The starting design was a 112-residue nanobody modelled against YknX, a putative efflux system component from Clostridium magnum. The target sequence may represent only one domain of that protein.

Target sequence: MLSMKIKKAITLPLKAIGGSEGNYYVFKNNNGVAKKQTITTGEISGDIVEIKSGVKDGESVITTNVGNLQDGDGVKVVTE

Starting design: EVQLVESGGGLVQAGGSLRLSCVASGITISNYQLAWYRQPPGNERDWVATIFGGKTAYADSVKGRFTVSRDNAKNTLYLQMNSLEPEDTATYYCWDGYNDIWGQGTLVTVSS

Folding the sequences together gives this model.
């Protein structure tokens, strides 16, 4: 009998992540305001990164042009 | 002091190739997430490519044509750009995501 547990993980595109080893972050979209959030990362598969801490299911994370952002910047959702 | 200096831009015909360099000082690039961005004339800067540990990612518009790499001994990030199109015309910047430091940029012009 084969038994397999599938663990659903929070993942983000690699482009959403800034920082350096041991000091990675993302920006959350906190009601139209970018909030810099320290994270820890897990497995990287292709251009997708597992997030071990710092982001919860249901939170909004900014994934476009992260290098243009500063903590506290106003942001707009672009649907294109 | 952290500095990033881009070079290698210039004028090239469509279908041509260029290799951009970003020489870093004040950091050891092997420890950092680094990225290339570009700013087309009259537009905002757009993400092009990222190197993160041993992994890379690319914007859809450049996948298969551009390759990001680094030479840790020279503390240099590269962007190899092949099959260039007029839409690739932009000032290209490298970015250090930890210190939030940008280079001065290098202009790439692709003529038809």
């Amino acid at each position: 009998m084969l038994s397999m547990k599938i663990k659903k993980a929070i993942t983000l595109p690699l482009k959403a992540i800034g920082g350096s080893e041991g000091n990675y972050y993302v920006f959350k979209n906190n009601n139209g305001v970018a909030k810099k959030q320290t994270i820890t990362t897990g497995e990287i598969s292709g251009d997708i990164v597992e997030i071990k801490s710092g982001v919860k299911d249901g939170e909004s994370v900014i994934t476009t042009n992260v290098g243009n952002l500063q903590d506290g910047d106003g942001v707009k959702v672009v649907t294109e | 002091e952290v500095q990033l200096v881009e070079s290698g831009g210039g004028l090239v015909q469509a279908g041509g190739s260029l290799r951009l360099s970003c020489v870093a000082s004040g950091i050891t690039i092997s420890n950092y997430q680094l990225a290339w961005y570009r700013q087309p004339p009259g537009n905002e800067r757009d993400w092009v490519a990222t190197i993160f540990g041993g992994k890379t990612a690319y914007a859809d518009s450049v996948k298969g044509r551009f390759t990001v790499s680094r030479d840790n001994a020279k503390n240099t990030l590269y962007l190899q750009m092949n099959s260039l199109e007029p839409e690739d015309t932009a000032t290209y910047y490298c970015w250090d995501g930890y210190n939030d430091i940008w280079g001065q940029g290098t202009l790439v012009t692709v003529s038809s």

All structures and binding outcomes here were computed predictions, and none was measured in an experiment. Residues are numbered sequentially along each chain, not by an antibody scheme.

The nanobody engaged the target with both its loops and its framework. CDR1 (N31, Y32, Q33) and CDR3 (G97, Y98) converged on the target loop from I17 to E21, hydrogen bonding to its backbone. In CDR2, F52 lay against a hydrophobic patch formed by target L14, I17, Y24 and I44. Framework residues Y37, R45, D46, W47 and W102, with W95 and D100 of CDR3, met a second target stretch from N65 to Q70.

## Candidate 1: Y32S

Y32S was, on the prediction, a loss for binding. The CDR1 tyrosine had rested against target S20, whereas the serine variant could not be placed reliably. Serine may have been too short to offer a useful contact in place of the ring. The starting design remained the incumbent.

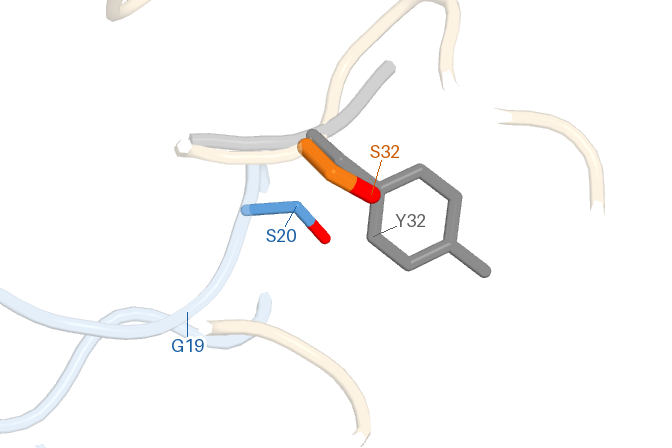
Y32S near target G19 and S20, with the old side chain in gray, the new one in orange and target residues in blue. These views use one predicted model apiece and draw its polar contacts as dashes; a bond that most other predictions lack is treated as absent in the text.

## Candidate 2: N31E

The binder was modified through N31E, and its predicted affinity fell. N31 in CDR1 had shared a backbone hydrogen bond with target E21, and no dependable complex emerged with glutamate. Repulsion between neighbouring negative charges was a plausible cause. The edit was dropped.

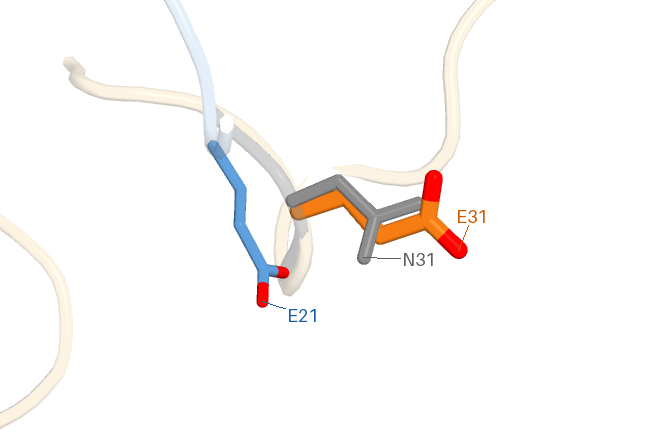
N31E beside target E21, with the variant laid onto the earlier design's pose.

## Candidate 3: N31G

Variant N31G behaved in the model as a binder roughly equivalent to the incumbent. The backbone bond to target E21 gave way to glancing contact with target S20 and E21. Neither that bond nor the asparagine side chain therefore seemed essential, which suggested that glutamate had done harm by what it added. N31 was retained.

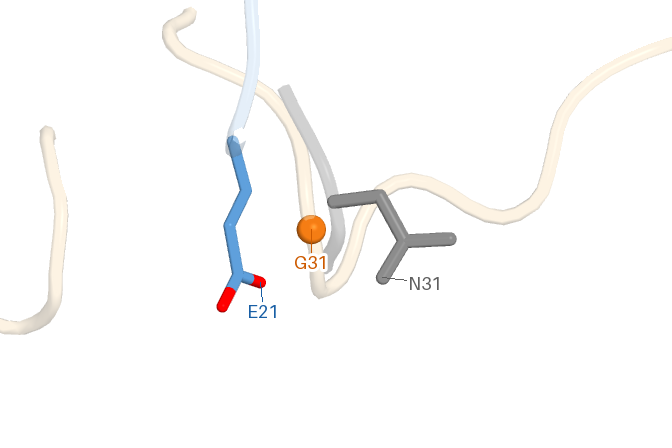
N31G beside target E21.

## Candidate 4: G97S

G97S counted as an upgrade to predicted binding. The CDR3 glycine had used its backbone to hydrogen bond with target G19 and Y25. Serine kept the bond to Y25, reached the G19 backbone with its hydroxyl and fitted against target G18, while binder W95 gained contact with target V66.

Glycines leave a loop's backbone accessible, and a small polar side chain probably suited this one by filling a little space while meeting a hydrogen-bonding partner. The candidate became the incumbent.

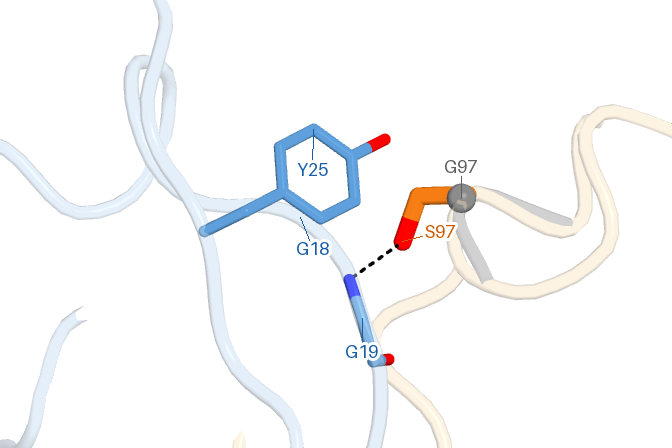
G97S with target G18, G19 and Y25.

## Candidate 5: Y98F

Once Y98F was in the sequence, expected affinity was lower. The CDR3 tyrosine had lain along target G19, S20 and N23. Phenylalanine, lacking only the hydroxyl, was modelled elsewhere, among target I17, G18, Y25, V66 and G67, with a backbone hydrogen bond to G67. Binder W95 lost its contact with target V66. The new contacts apparently did not repay the rearrangement, and Y98 stayed.

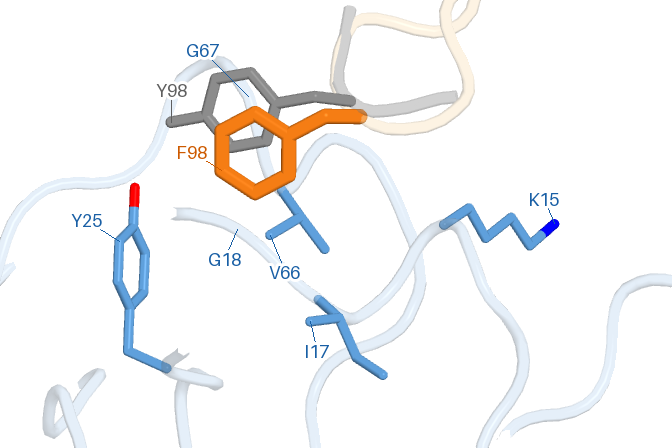
Y98F with target K15, I17, G18, Y25, V66 and G67, the old binder laid onto the new pose.

## Candidate 6: S97E

In this binder, S97E sharply reduced predicted binding. Serine had sat close against target G18 and G19, but the glutamate variant found no convincing placement. A longer side chain probably crowded the loop, and burying a charge there would have added to the cost. S97 was kept.

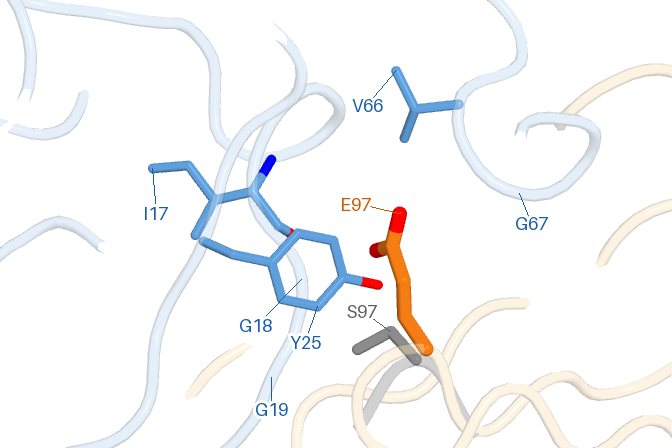
S97E laid onto the earlier design's pose, near target I17, G18, G19, Y25, V66 and G67.

## Candidate 7: Y98T

Y98T amounted to a large loss for modelled binding. The aromatic ring had spanned target G19, S20 and N23, and with threonine the arrangement of the complex became uncertain. A short, branched side chain presumably could not cover the loop as a broad ring did, even though it carried a hydroxyl. The incumbent stood.

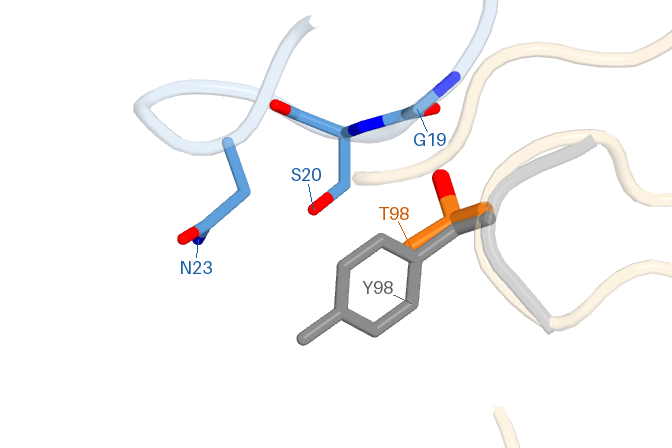
Y98T laid onto the earlier design's pose, beside target G19, S20 and N23.

## Candidate 8: S97Y

With the edit S97Y, computed affinity fell steeply. No trustworthy structure showed what became of the hydrogen bonds to target G19 and Y25. Tyrosine also has a hydroxyl, but holds it beyond a bulky ring that was unlikely to fit where serine had. The edit was discarded.

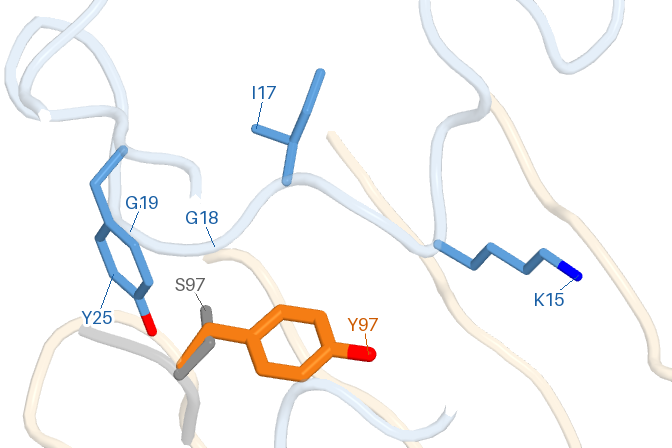
S97Y laid onto the earlier design's pose, among target K15, I17, G18, G19 and Y25.

## Candidate 9: Q33I

Variant Q33I behaved as a severely compromised binder in the prediction. In the incumbent, this CDR1 glutamine touched target I17 and G18, hydrogen bonded to the I17 backbone and paired its own backbone with that of target G19. The isoleucine variant had no well-defined position on the target. A bulky, wholly nonpolar branch may have been ill suited to the nearby backbone, and the edit was not kept.

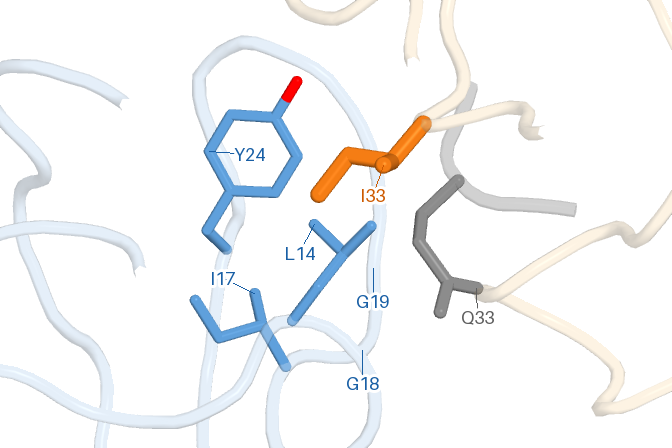
Q33I with target L14, I17, G18, G19 and Y24.

## Candidate 10: Q33T

Q33T registered as an upgrade to computed binding. Threonine gave up glutamine's contacts with target I17 but preserved the fit against target G18 and the backbone pairing with G19. Binder T50 also came into contact with target L14.

Threonine and isoleucine both branch at the first side-chain carbon, so branching alone could not explain their opposite outcomes. Threonine's smaller size or its polarity may have allowed closer seating. The incumbent now carried G97S + Q33T.

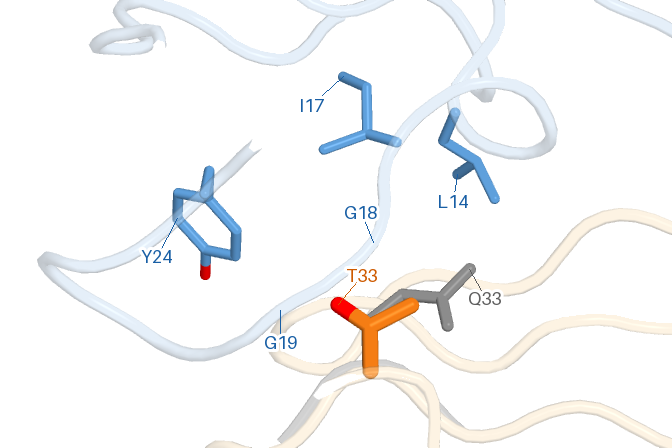
Q33T with target L14, I17, G18, G19 and Y24.

## Candidate 11: S97L

With S97L in place, predicted affinity was far lower, and the complex could not be modelled with assurance. Leucine added bulk beside target G18 and had no hydroxyl to offer the backbone of target G19. As it is uncharged, the result suggested that size mattered here even without a charge penalty. Serine remained.

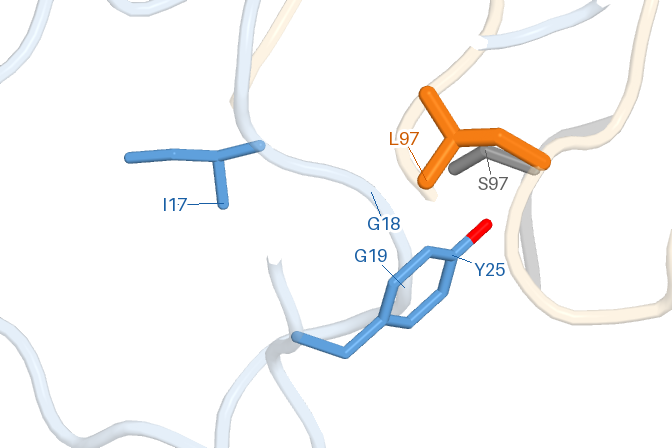
S97L laid onto the earlier design's pose, near target I17, G18, G19 and Y25.

## Candidate 12: A57W

A57W greatly reduced the binding expected of this design. The CDR2 alanine had set its methyl group against target L14, while the tryptophan variant yielded no reliable geometry. A hydrophobic neighbour does not guarantee room for a larger hydrophobe, and the indole probably obstructed the approach of CDR2. The edit went no further.

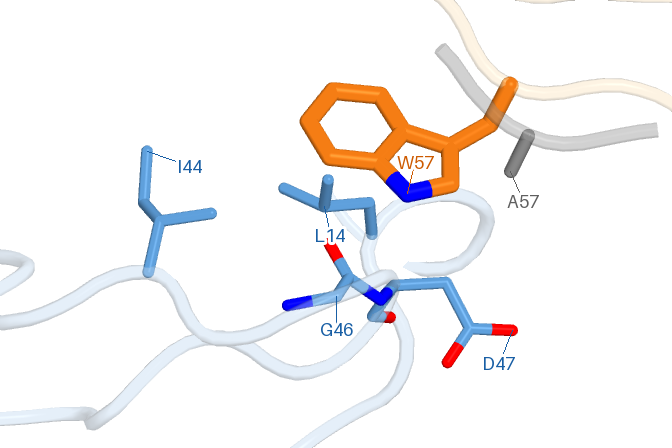
A57W with target L14, I44, G46 and D47.

## Candidate 13: S97N

By the model's account, S97N was a heavy loss for binding. Serine's defined contacts with target G18, G19 and Y25 gave way to an unsettled complex. Asparagine is neutral, polar and only modestly larger, so hydrogen-bonding ability apparently could not compensate for even that much extra volume. The incumbent was unchanged.

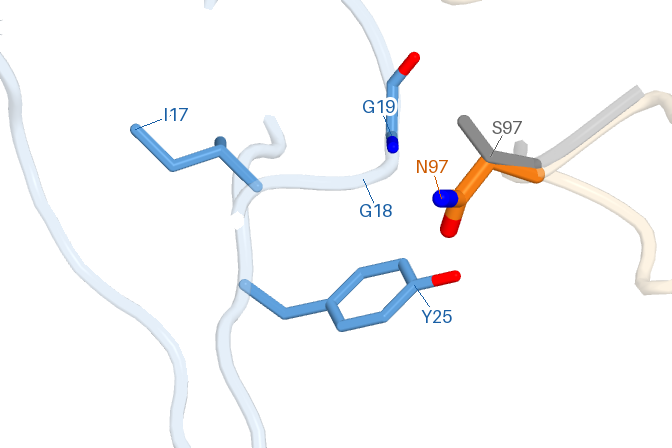
S97N laid onto the earlier design's pose, beside target I17, G18, G19 and Y25.

## Candidate 14: T50S

The binder was altered by T50S, and its predicted affinity held about steady. The CDR2 threonine had leaned on target L14, whereas serine only grazed target L14 and K15. That contact thus seemed to contribute little, and was unlikely to explain the earlier gain from Q33T by itself. T50 was retained.

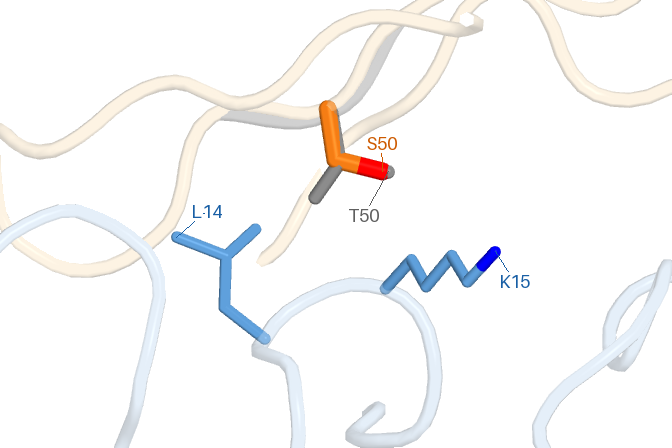
T50S beside target L14 and K15.

## Candidate 15: Y32N

Variant Y32N behaved as an improved binder in the model. Asparagine replaced the ring's contact on target S20 with a hydrogen bond, and the backbone of binder N31 also bonded to S20. Binder Y98 lost touch with target N23.

Polar pairing appeared to suit the target serine better than an aromatic surface did. The amide may have had the reach that serine lacked at position 32, although Y32S was tested in an earlier background. The incumbent became G97S + Q33T + Y32N.

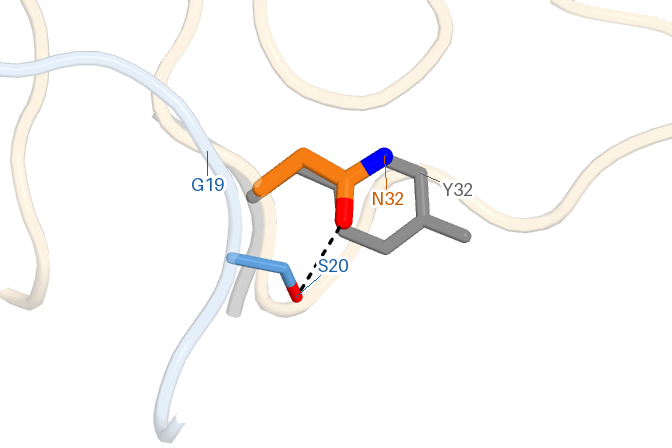
Y32N near target G19 and S20.

## Candidate 16: Y98F

Made in the new incumbent, Y98F counted as an essentially neutral edit for predicted binding. Phenylalanine stayed on target G19 and S20, where tyrosine had been, and also reached target N23. The hydroxyl seemed dispensable while the ring held this position. The intervening edits, Q33T + Y32N, may have steadied the arrangement since candidate 5, but neither could be credited alone. Y98 was kept.

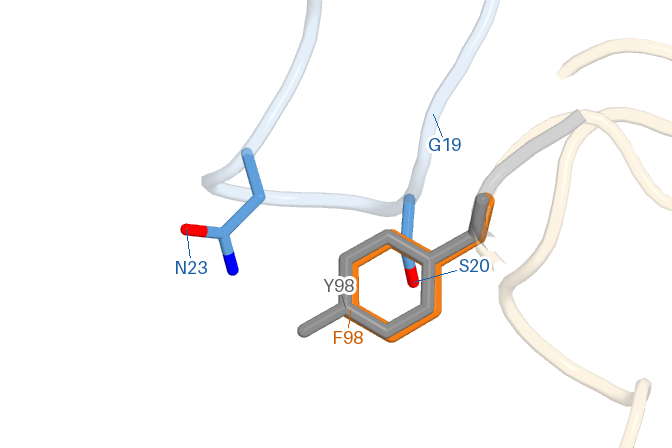
Y98F with target G19, S20 and N23.

## Candidate 17: T33Q

Once T33Q had restored the original glutamine, computed affinity was lower. Glutamine kept threonine's contacts with target G18 and G19 and recovered its packing and hydrogen bond at target I17. The backbone of binder R45 also bonded to target N65. However, binder T50 parted from target L14, and binder F52 from target V49. The added hydrogen bonds may have been outweighed by poorer seating of CDR2, and T33 stayed.

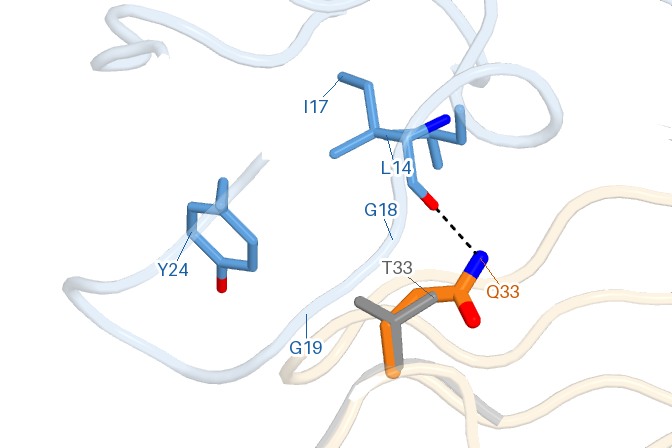
T33Q with target L14, I17, G18, G19 and Y24.

## The resulting design

The best design was candidate 15, carrying G97S + Q33T + Y32N. It was predicted to bind far better than the starting design, and its interface was modelled with confidence.

Final design: EVQLVESGGGLVQAGGSLRLSCVASGITISNNTLAWYRQPPGNERDWVATIFGGKTAYADSVKGRFTVSRDNAKNTLYLQMNSLEPEDTATYYCWDSYNDIWGQGTLVTVSS

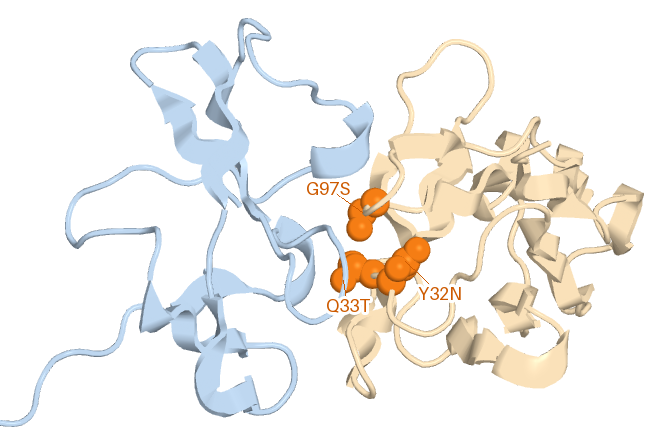
The whole final complex, with the target in pale blue, the binder in pale orange and the side chains that differ from the start as orange spheres.

The predictions favored a close, polar fit around the target loop from I17 to E21. On the binder, this meant asparagine at 32 to bond with target S20, threonine at 33 against target G18, and serine at 97 to reach the backbone of target G19. Binder position 98 favored an aromatic ring, with tyrosine more dependable across backgrounds than phenylalanine.

Around this centre, binder F52 and the small A57 met the hydrophobic patch at target L14. Binder Y37, R45, D46, W47, W95 and W102 supplied aromatic packing and hydrogen bonds along target N65 to N68. Of these supporting residues only A57 was edited, so the importance of the others rested on modelled contacts alone. The binder tolerated glycine at 31 and serine at 50.

The predictions disfavored every side chain larger than serine tried at binder position 97, along with isoleucine at 33, tryptophan at 57 and threonine at 98. Less severely, they disfavored serine at 32, a return to glutamine at 33, and glutamate at 31 beside target E21.